# Fitting an antibody Fv to an arginine-rich surface

Arginine sets a binder a double problem: its tip is positively charged, while its stem and flat faces offer room for packing. Arginines crowd this largely helical site on the target, an ACT domain-containing protein from Streptomyces. All structures and outcomes here are computed predictions, and none has been confirmed by experiment.

Target: MTPAPLPAARLTVTLRDTREGLGRVVSTLRSVPVRELTYKVAADARAVAEIVLAPADAPRARHRLNRMVDVLAVTESAAPTP

Starting Fv: VH: QVQLVQSGAEVKKPGASVKVSCKASGYTFTDSSIEWVRQAPRQGLEWMGEIKSRDGKTRLNQKFKDRVTMTRDTSTSTVYMELSSLRSEDTAVYYCARIDVERITDYWGQGTLVTVSS VL: DIVMTQTPLSLSVTPGQPASISCRSSQSQSDRSSGNLVYWYLHKPGQPPQLLIYEDSNRYSGVPDRFSGSGSGTDFTLKISRVEAEDVGVYYCMQWSPKQTTFGGGTKVEIK

The predicted pose of the binder on its target:
Amino acid sequence: MTPAPLPAARLTVTLRDTREGLGRVVSTLRSVPVRELTYKVAADARAVAEIVLAPADAPRARHRLNRMVDVLAVTESAAPTP
Amino acid sequence: QVQLVQSGAEVKKPGASVKVSCKASGYTFTDSSIEWVRQAPRQGLEWMGEIKSRDGKTRLNQKFKDRVTMTRDTSTSTVYMELSSLRSEDTAVYYCARIDVERITDYWGQGTLVTVSS
Amino acid sequence: DIVMTQTPLSLSVTPGQPASISCRSSQSQSDRSSGNLVYWYLHKPGQPPQLLIYEDSNRYSGVPDRFSGSGSGTDFTLKISRVEAEDVGVYYCMQWSPKQTTFGGGTKVEIK
Repeated sequence: MTPAPLPAARLTVTLRDTREGLGRVVSTLRSVPVRELTYKVAADARAVAEIVLAPADAPRARHRLNRMVDVLAVTESAAPTP
Repeated sequence: QVQLVQSGAEVKKPGASVKVSCKASGYTFTDSSIEWVRQAPRQGLEWMGEIKSRDGKTRLNQKFKDRVTMTRDTSTSTVYMELSSLRSEDTAVYYCARIDVERITDYWGQGTLVTVSS
Repeated sequence: DIVMTQTPLSLSVTPGQPASISCRSSQSQSDRSSGNLVYWYLHKPGQPPQLLIYEDSNRYSGVPDRFSGSGSGTDFTLKISRVEAEDVGVYYCMQWSPKQTTFGGGTKVEIK
């Protein structure tokens, strides 16, 4: 019998990439339990962060990310259950 | 140390405009936003808007959207708030504030009294 | 528009006694992406506002531990376990959302 997967939420953050973009995302999410973080730099000085965390932590994480000076958009989806 | 220093008190007539400055020091100016909050006599705090120092984008209180303009000058680390078509009810102390949720810091200017009277 | 309603409008407290201030949001942030996260400010005469509590319950640096914040949903509370003379002023709750920032109407705290 396979244990049920943990519920998850996924935040997708589009931000203007500066030299410190990844570091600022990490600092902004301090004390928030993050399960996964993916950070990809794109052309035109943009970056996309994908953040996976417990659904209960998503409101606080989204609140902080939306207030970052370099963040352009934050969207949320439920991570699919296997 | 972070400092926000605002321009001095102003007296204006109804229908005029006022431009209040807020000069930042002690941090990298483009790393945060500046918010403007006012307090009229015997009233509470009222948010007017926010400007992002890096790109100049704003969020404005709908109440003031047609009368307020916020700008910044990165070369002098200064933010400006201009309120036009002044009315007597615009008499207030105007504050600028830097709020940094990343570092959990909160700094305010000293306030600028704007008096609108005939 | 999000309205933050504070009660009471004023509070007269004997020194050393507790005080409690309530703030209600007209809209739950939990069904939006940002959540209901409330900030508490103290505005003393002749000074700019100063932050006491951020994100519901976290004390800002230098704020005495007699200040505590709590709440969920649309209802939030600031408590002062033992009011001191230096605590006199007007207390404001505040919410931030991508659309707007909103302050409560304020609660004046006095020593009697």

H: and L: mark the binder's heavy and light chains, and unprefixed residues belong to the target. Numbering runs sequentially along each chain.

## H:Glu35 to Ala, L:Leu37 to Arg

Problem: What follows from removing an acid in CDR-H1 and adding a base in CDR-L1?

Solution: The mutant scores far below the starting design, which stays. H:Glu35 formed a salt bridge with Arg67, and L:Leu37 lay against Arg60 and His63. No reliable pose emerges, plausibly because both mutations make the binder more positive.

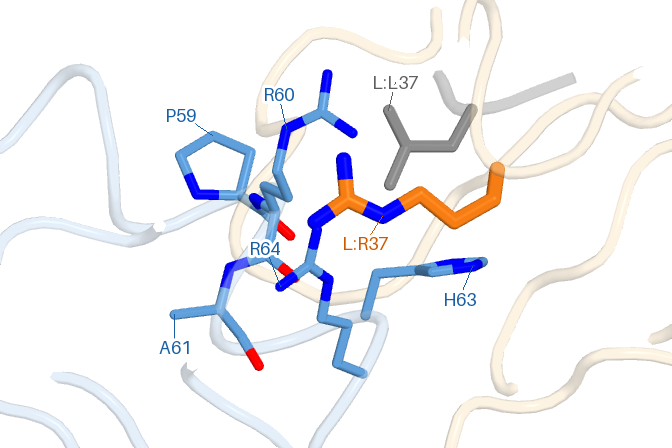
L:Leu37 to Arg, overlaid on the earlier pose near Arg60 and His63, with the old side chain gray, the new orange and the target blue. The close-ups each come from a single predicted structure, whose polar contacts are dashed; a bond that most other predictions lack is treated as absent in the text.

## L:Ser33 to Arg, L:Glu55 to Asp

Problem: How does an added arginine fare alongside a shorter CDR-L2 acid?

Solution: The predicted loss is large, and the binder's placement becomes uncertain. L:Ser33 made a backbone hydrogen bond with Arg62, while L:Glu55 paired with Arg60 and Arg64. Repulsion, shorter reach or both could be responsible.

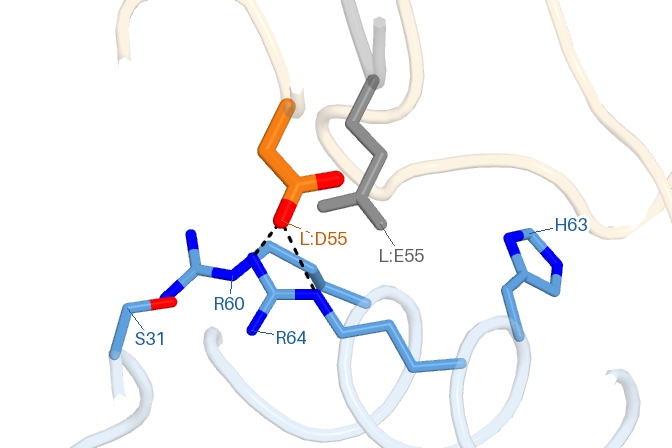
L:Glu55 to Asp beside Arg60, His63 and Arg64.

## H:Glu102 to Leu, L:Ser33 to Trp

Problem: What if two polar loop residues turn hydrophobic?

Solution: The modelled interaction gets much weaker, with no dependable pose. In CDR-H3, H:Glu102 touched Arg24 and Ser27 and made a backbone hydrogen bond with Arg30. Leucine cannot complement those arginines' charge, and tryptophan may crowd Arg62.

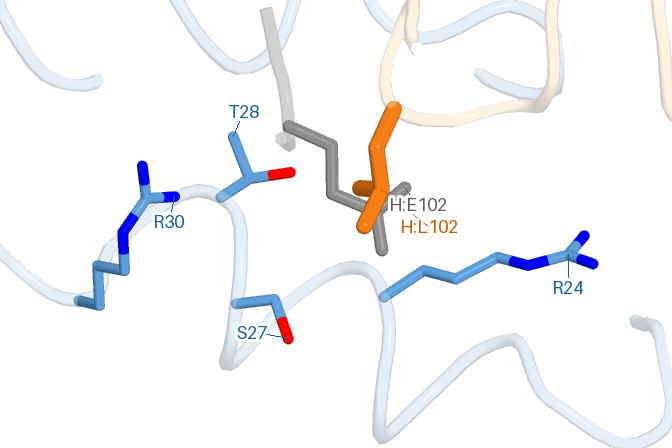
H:Glu102 to Leu near Arg24, Ser27 and Arg30.

## H:Asp31 to Asn, L:Leu37 to Phe

Problem: What do an amide in CDR-H1 and a ring in CDR-L1 bring?

Solution: A predicted gain makes this the best design so far. H:Asn31 trades a salt bridge with Arg24 for a backbone hydrogen bond and removes a negative charge near Glu20. L:Phe37 reaches Pro59 as well as Arg60 and His63. Reduced repulsion and broader packing may both contribute.

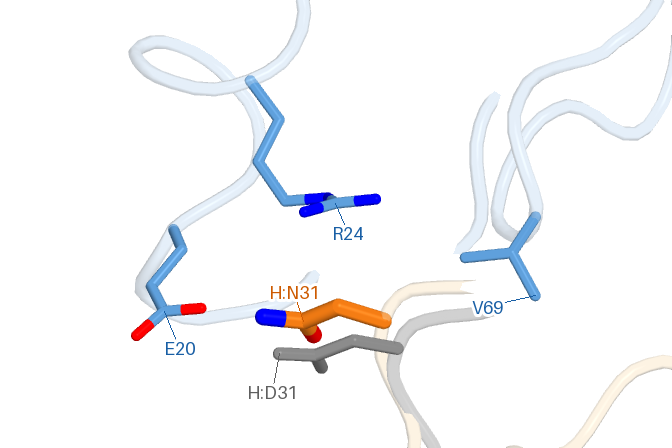
H:Asp31 to Asn with Glu20 and Arg24.

## H:Arg54 to Leu, L:Trp96 to Ser

Problem: What happens without this CDR-H2 charge and CDR-L3 ring?

Solution: The mutant scores far below the best design so far and cannot be placed reliably. H:Arg54 paired with Asp70, and L:Trp96 covered His63, Asn66 and Arg67. Leucine lacks the charge and serine the surface to do likewise.

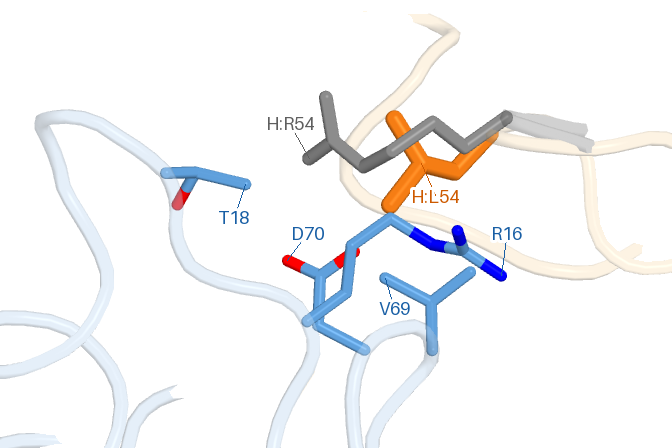
H:Arg54 to Leu, overlaid on the earlier pose near Arg16 and Asp70.

## L:Phe37 to Val, L:Pro98 to Gly

Problem: How do two smaller light-chain residues compare?

Solution: They bring a large predicted loss. L:Val37 reaches only His63, and L:Gly98 gives up proline's contact with Asn66. The binder shifts, losing the salt bridge from L:Glu55 to Arg60, which suggests that packing here supports neighbouring polar contacts.

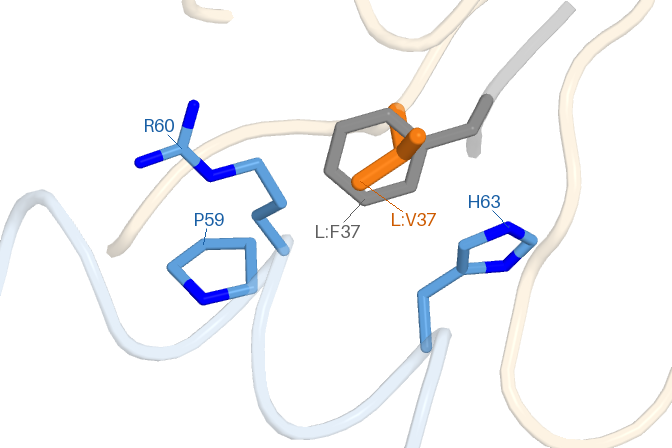
L:Phe37 to Val with Pro59, Arg60 and His63.

## H:Arg54 to Lys, H:Glu102 to Asp

Problem: What if the charges stay but the shapes change?

Solution: The modelled interaction gets weaker. H:Lys54 keeps the salt bridge with Asp70 but loses arginine's packing there. H:Asp102 leaves Ser27 for a salt bridge with Arg24 and a backbone hydrogen bond with Arg30. Fit apparently matters alongside charge.

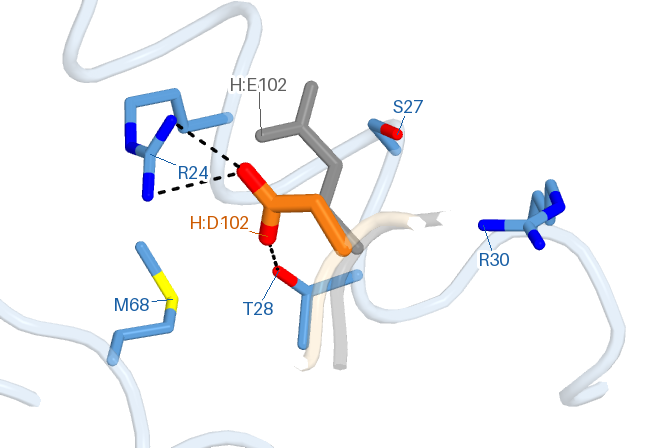
H:Glu102 to Asp among Arg24, Ser27 and Arg30.

## H:Ile99 to Leu, L:Trp96 to Ser

Problem: How does an isomer swap in CDR-H3 combine with serine in CDR-L3?

Solution: This mutant scores far lower and has no trustworthy pose. H:Ile99 only grazed Arg67, whereas L:Trp96 spread across the helix. Both mutants carrying L:Ser96 lose heavily, implicating the missing ring without isolating it.

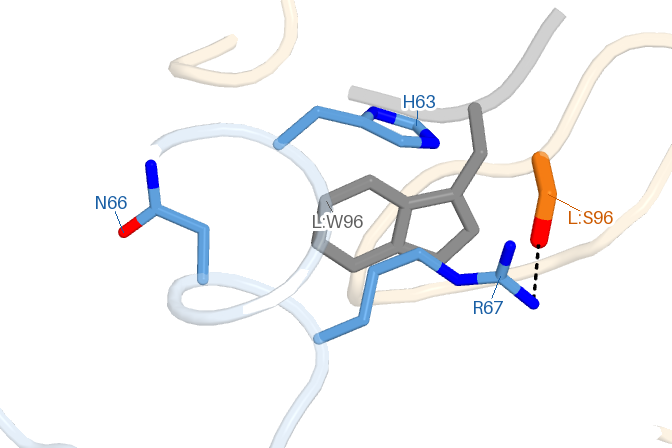
L:Trp96 to Ser beside His63, Asn66 and Arg67.

## H:Glu102 to Val, L:Glu55 to Leu

Problem: What comes of exchanging two glutamates for hydrocarbon side chains?

Solution: A large predicted loss follows, leaving the pose unresolved. H:Glu102 hydrogen-bonded to Ser27, and L:Glu55 bridged Arg60 and Arg64. The replacements probably leave these polar groups short of partners.

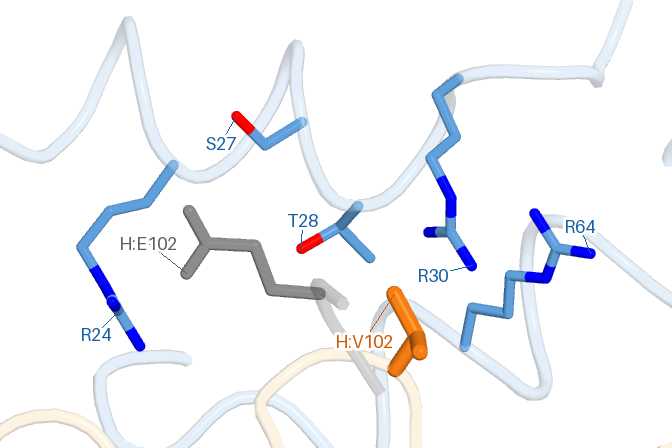
H:Glu102 to Val, overlaid on the earlier pose near Arg24 and Ser27.

## H:Asn31 to Asp, L:Tyr39 to Lys

Problem: What if the original aspartate returns while a light-chain tyrosine becomes lysine?

Solution: The mutant scores below the best design so far. H:Asp31 regains its salt bridge with Arg24. However, L:Lys39 loses tyrosine's hydrogen bonds to His63 and Arg67 and puts positive charge beside the latter, a likely cost.

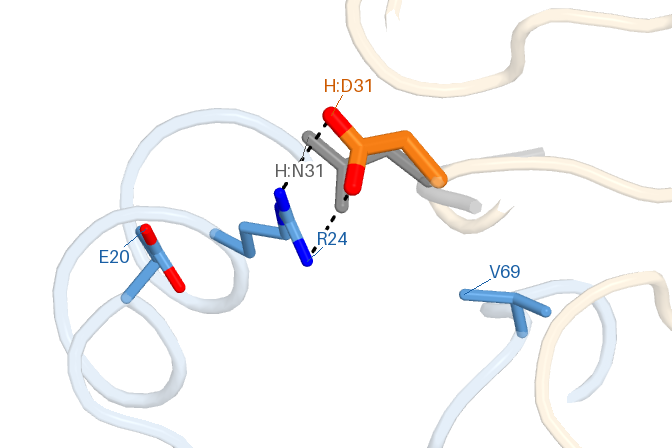
H:Asn31 to Asp near Glu20 and Arg24.

## H:Ile99 to Phe, H:Arg103 to Asn

Problem: How does CDR-H3 fare with an added ring and one less charge?

Solution: The modelled interaction gets stronger, and both mutations are carried forward. H:Phe99 rests against Arg67, which isoleucine only brushed. Neither residue at H:103 holds a steady contact, though removing positive charge may help near this target. Their contributions cannot be separated.

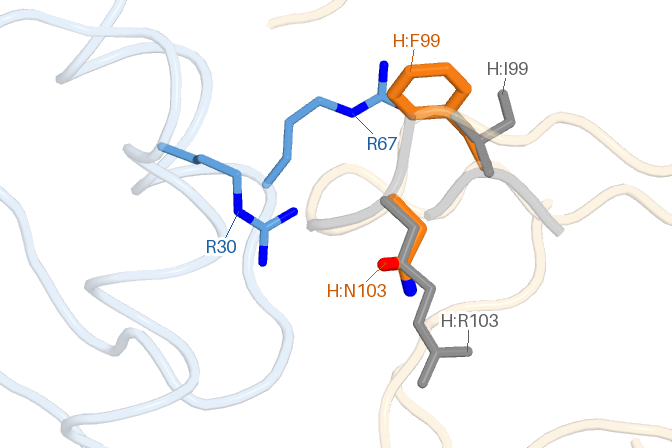
H:Ile99 to Phe and H:Arg103 to Asn with Arg30 and Arg67.

## H:Asn31 to Gln, H:Asp55 to Glu

Problem: What does lengthening two side chains by one carbon do?

Solution: The prediction is essentially unchanged, and neither mutation is kept. H:Gln31 still touches Arg24 but loses the backbone hydrogen bond. In CDR-H2, H:Glu55 preserves the salt bridge with Arg16 while approaching the like-charged Asp70.

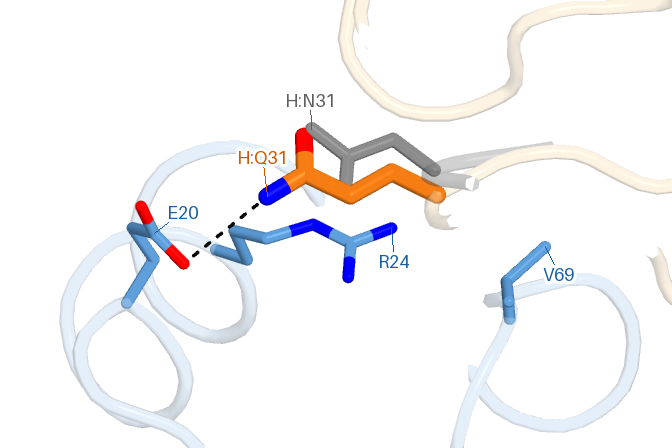
H:Asn31 to Gln beside Glu20 and Arg24.

## H:Asn31 to Asp, H:Phe99 to Val

Problem: How does the original aspartate pair with a smaller CDR-H3 residue?

Solution: The predicted loss is large. H:Asp31 keeps the backbone hydrogen bond with Arg24 but not the packing. H:Val99 hardly reaches Arg67, and H:Val101 loses Arg64, Arg67 and Met68, so the ring may help position the loop.

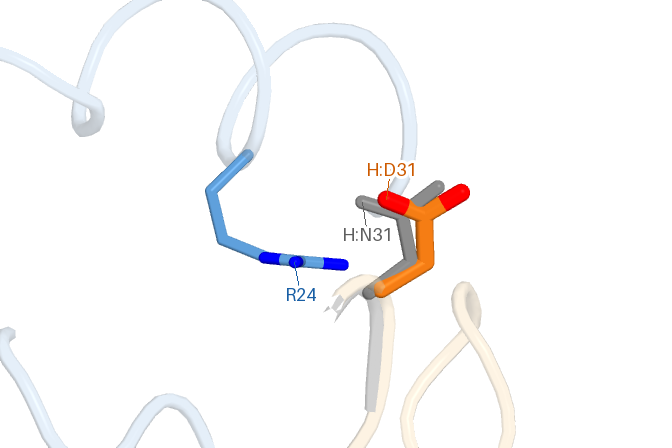
H:Asn31 to Asp near Arg24, with the old binder overlaid on the new pose.

## L:Tyr54 to Gln, L:Glu55 to Trp

Problem: What if a framework tyrosine and the adjacent acid change together?

Solution: The modelled interaction becomes far weaker. L:Tyr54 only skimmed Arg64, while L:Glu55 engaged Arg60, His63 and Arg64. Neither replacement keeps a stable contact, and the lost salt bridges are the likelier cause.

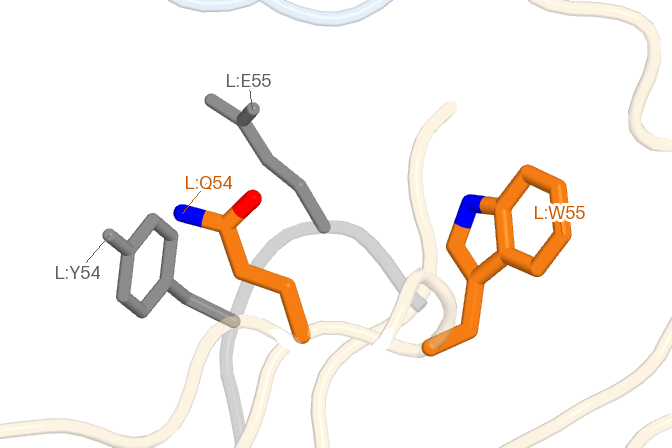
L:Glu55 to Trp and L:Tyr54 to Gln, with the old binder overlaid on the new pose and no target residue close enough to draw.

## H:Lys52 to Trp, H:Phe99 to Val

Problem: What results when CDR-H2 gains a ring and CDR-H3 gives one up?

Solution: The mutant scores below the best design so far. H:Trp52 adds Arg24 to lysine's contact with Val69, and H:Val99 still meets Arg67. The binder shifts, parting H:Asn31 from Arg24 but pairing H:Glu50 with Arg67. These mixed changes do not clearly explain the loss.

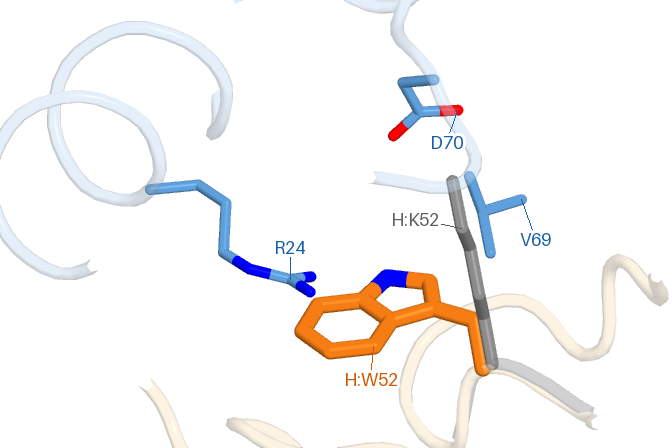
H:Lys52 to Trp near Arg24, Val69 and Asp70, with the old binder overlaid on the new pose.

## The design with H:Asn31, H:Phe99, H:Asn103 and L:Phe37

The overall best combines H:Asp31 to Asn, L:Leu37 to Phe, H:Ile99 to Phe and H:Arg103 to Asn. It scores far above the start, with a confidently predicted interface.

Final Fv: VH: QVQLVQSGAEVKKPGASVKVSCKASGYTFTNSSIEWVRQAPRQGLEWMGEIKSRDGKTRLNQKFKDRVTMTRDTSTSTVYMELSSLRSEDTAVYYCARFDVENITDYWGQGTLVTVSS VL: DIVMTQTPLSLSVTPGQPASISCRSSQSQSDRSSGNFVYWYLHKPGQPPQLLIYEDSNRYSGVPDRFSGSGSGTDFTLKISRVEAEDVGVYYCMQWSPKQTTFGGGTKVEIK

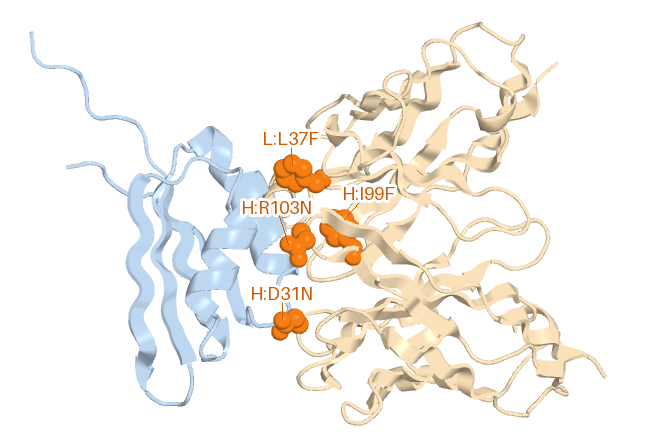
The final complex, with the target pale blue, the binder pale orange and the mutated side chains as orange spheres.

The predictions favor meeting this target's arginines with both acids and rings. Glutamates at H:35, L:55 and H:102 pair with Arg67, Arg60/Arg64 and Arg24 respectively. Aromatics at L:37, L:39, L:96 and H:99 cover the helix from Pro59 to Arg67, flanked by compact H:Val101 and L:Pro98. Elsewhere, the preferred design has arginine at H:54 for Asp70, an acid at H:55 for Arg16, and a neutral amide at H:31.

Because the mutations come in pairs, individual preferences remain inferences. Together, the predictions argue against adding positive charge opposite the helix, removing or shortening the glutamates, and shrinking the aromatic side chains.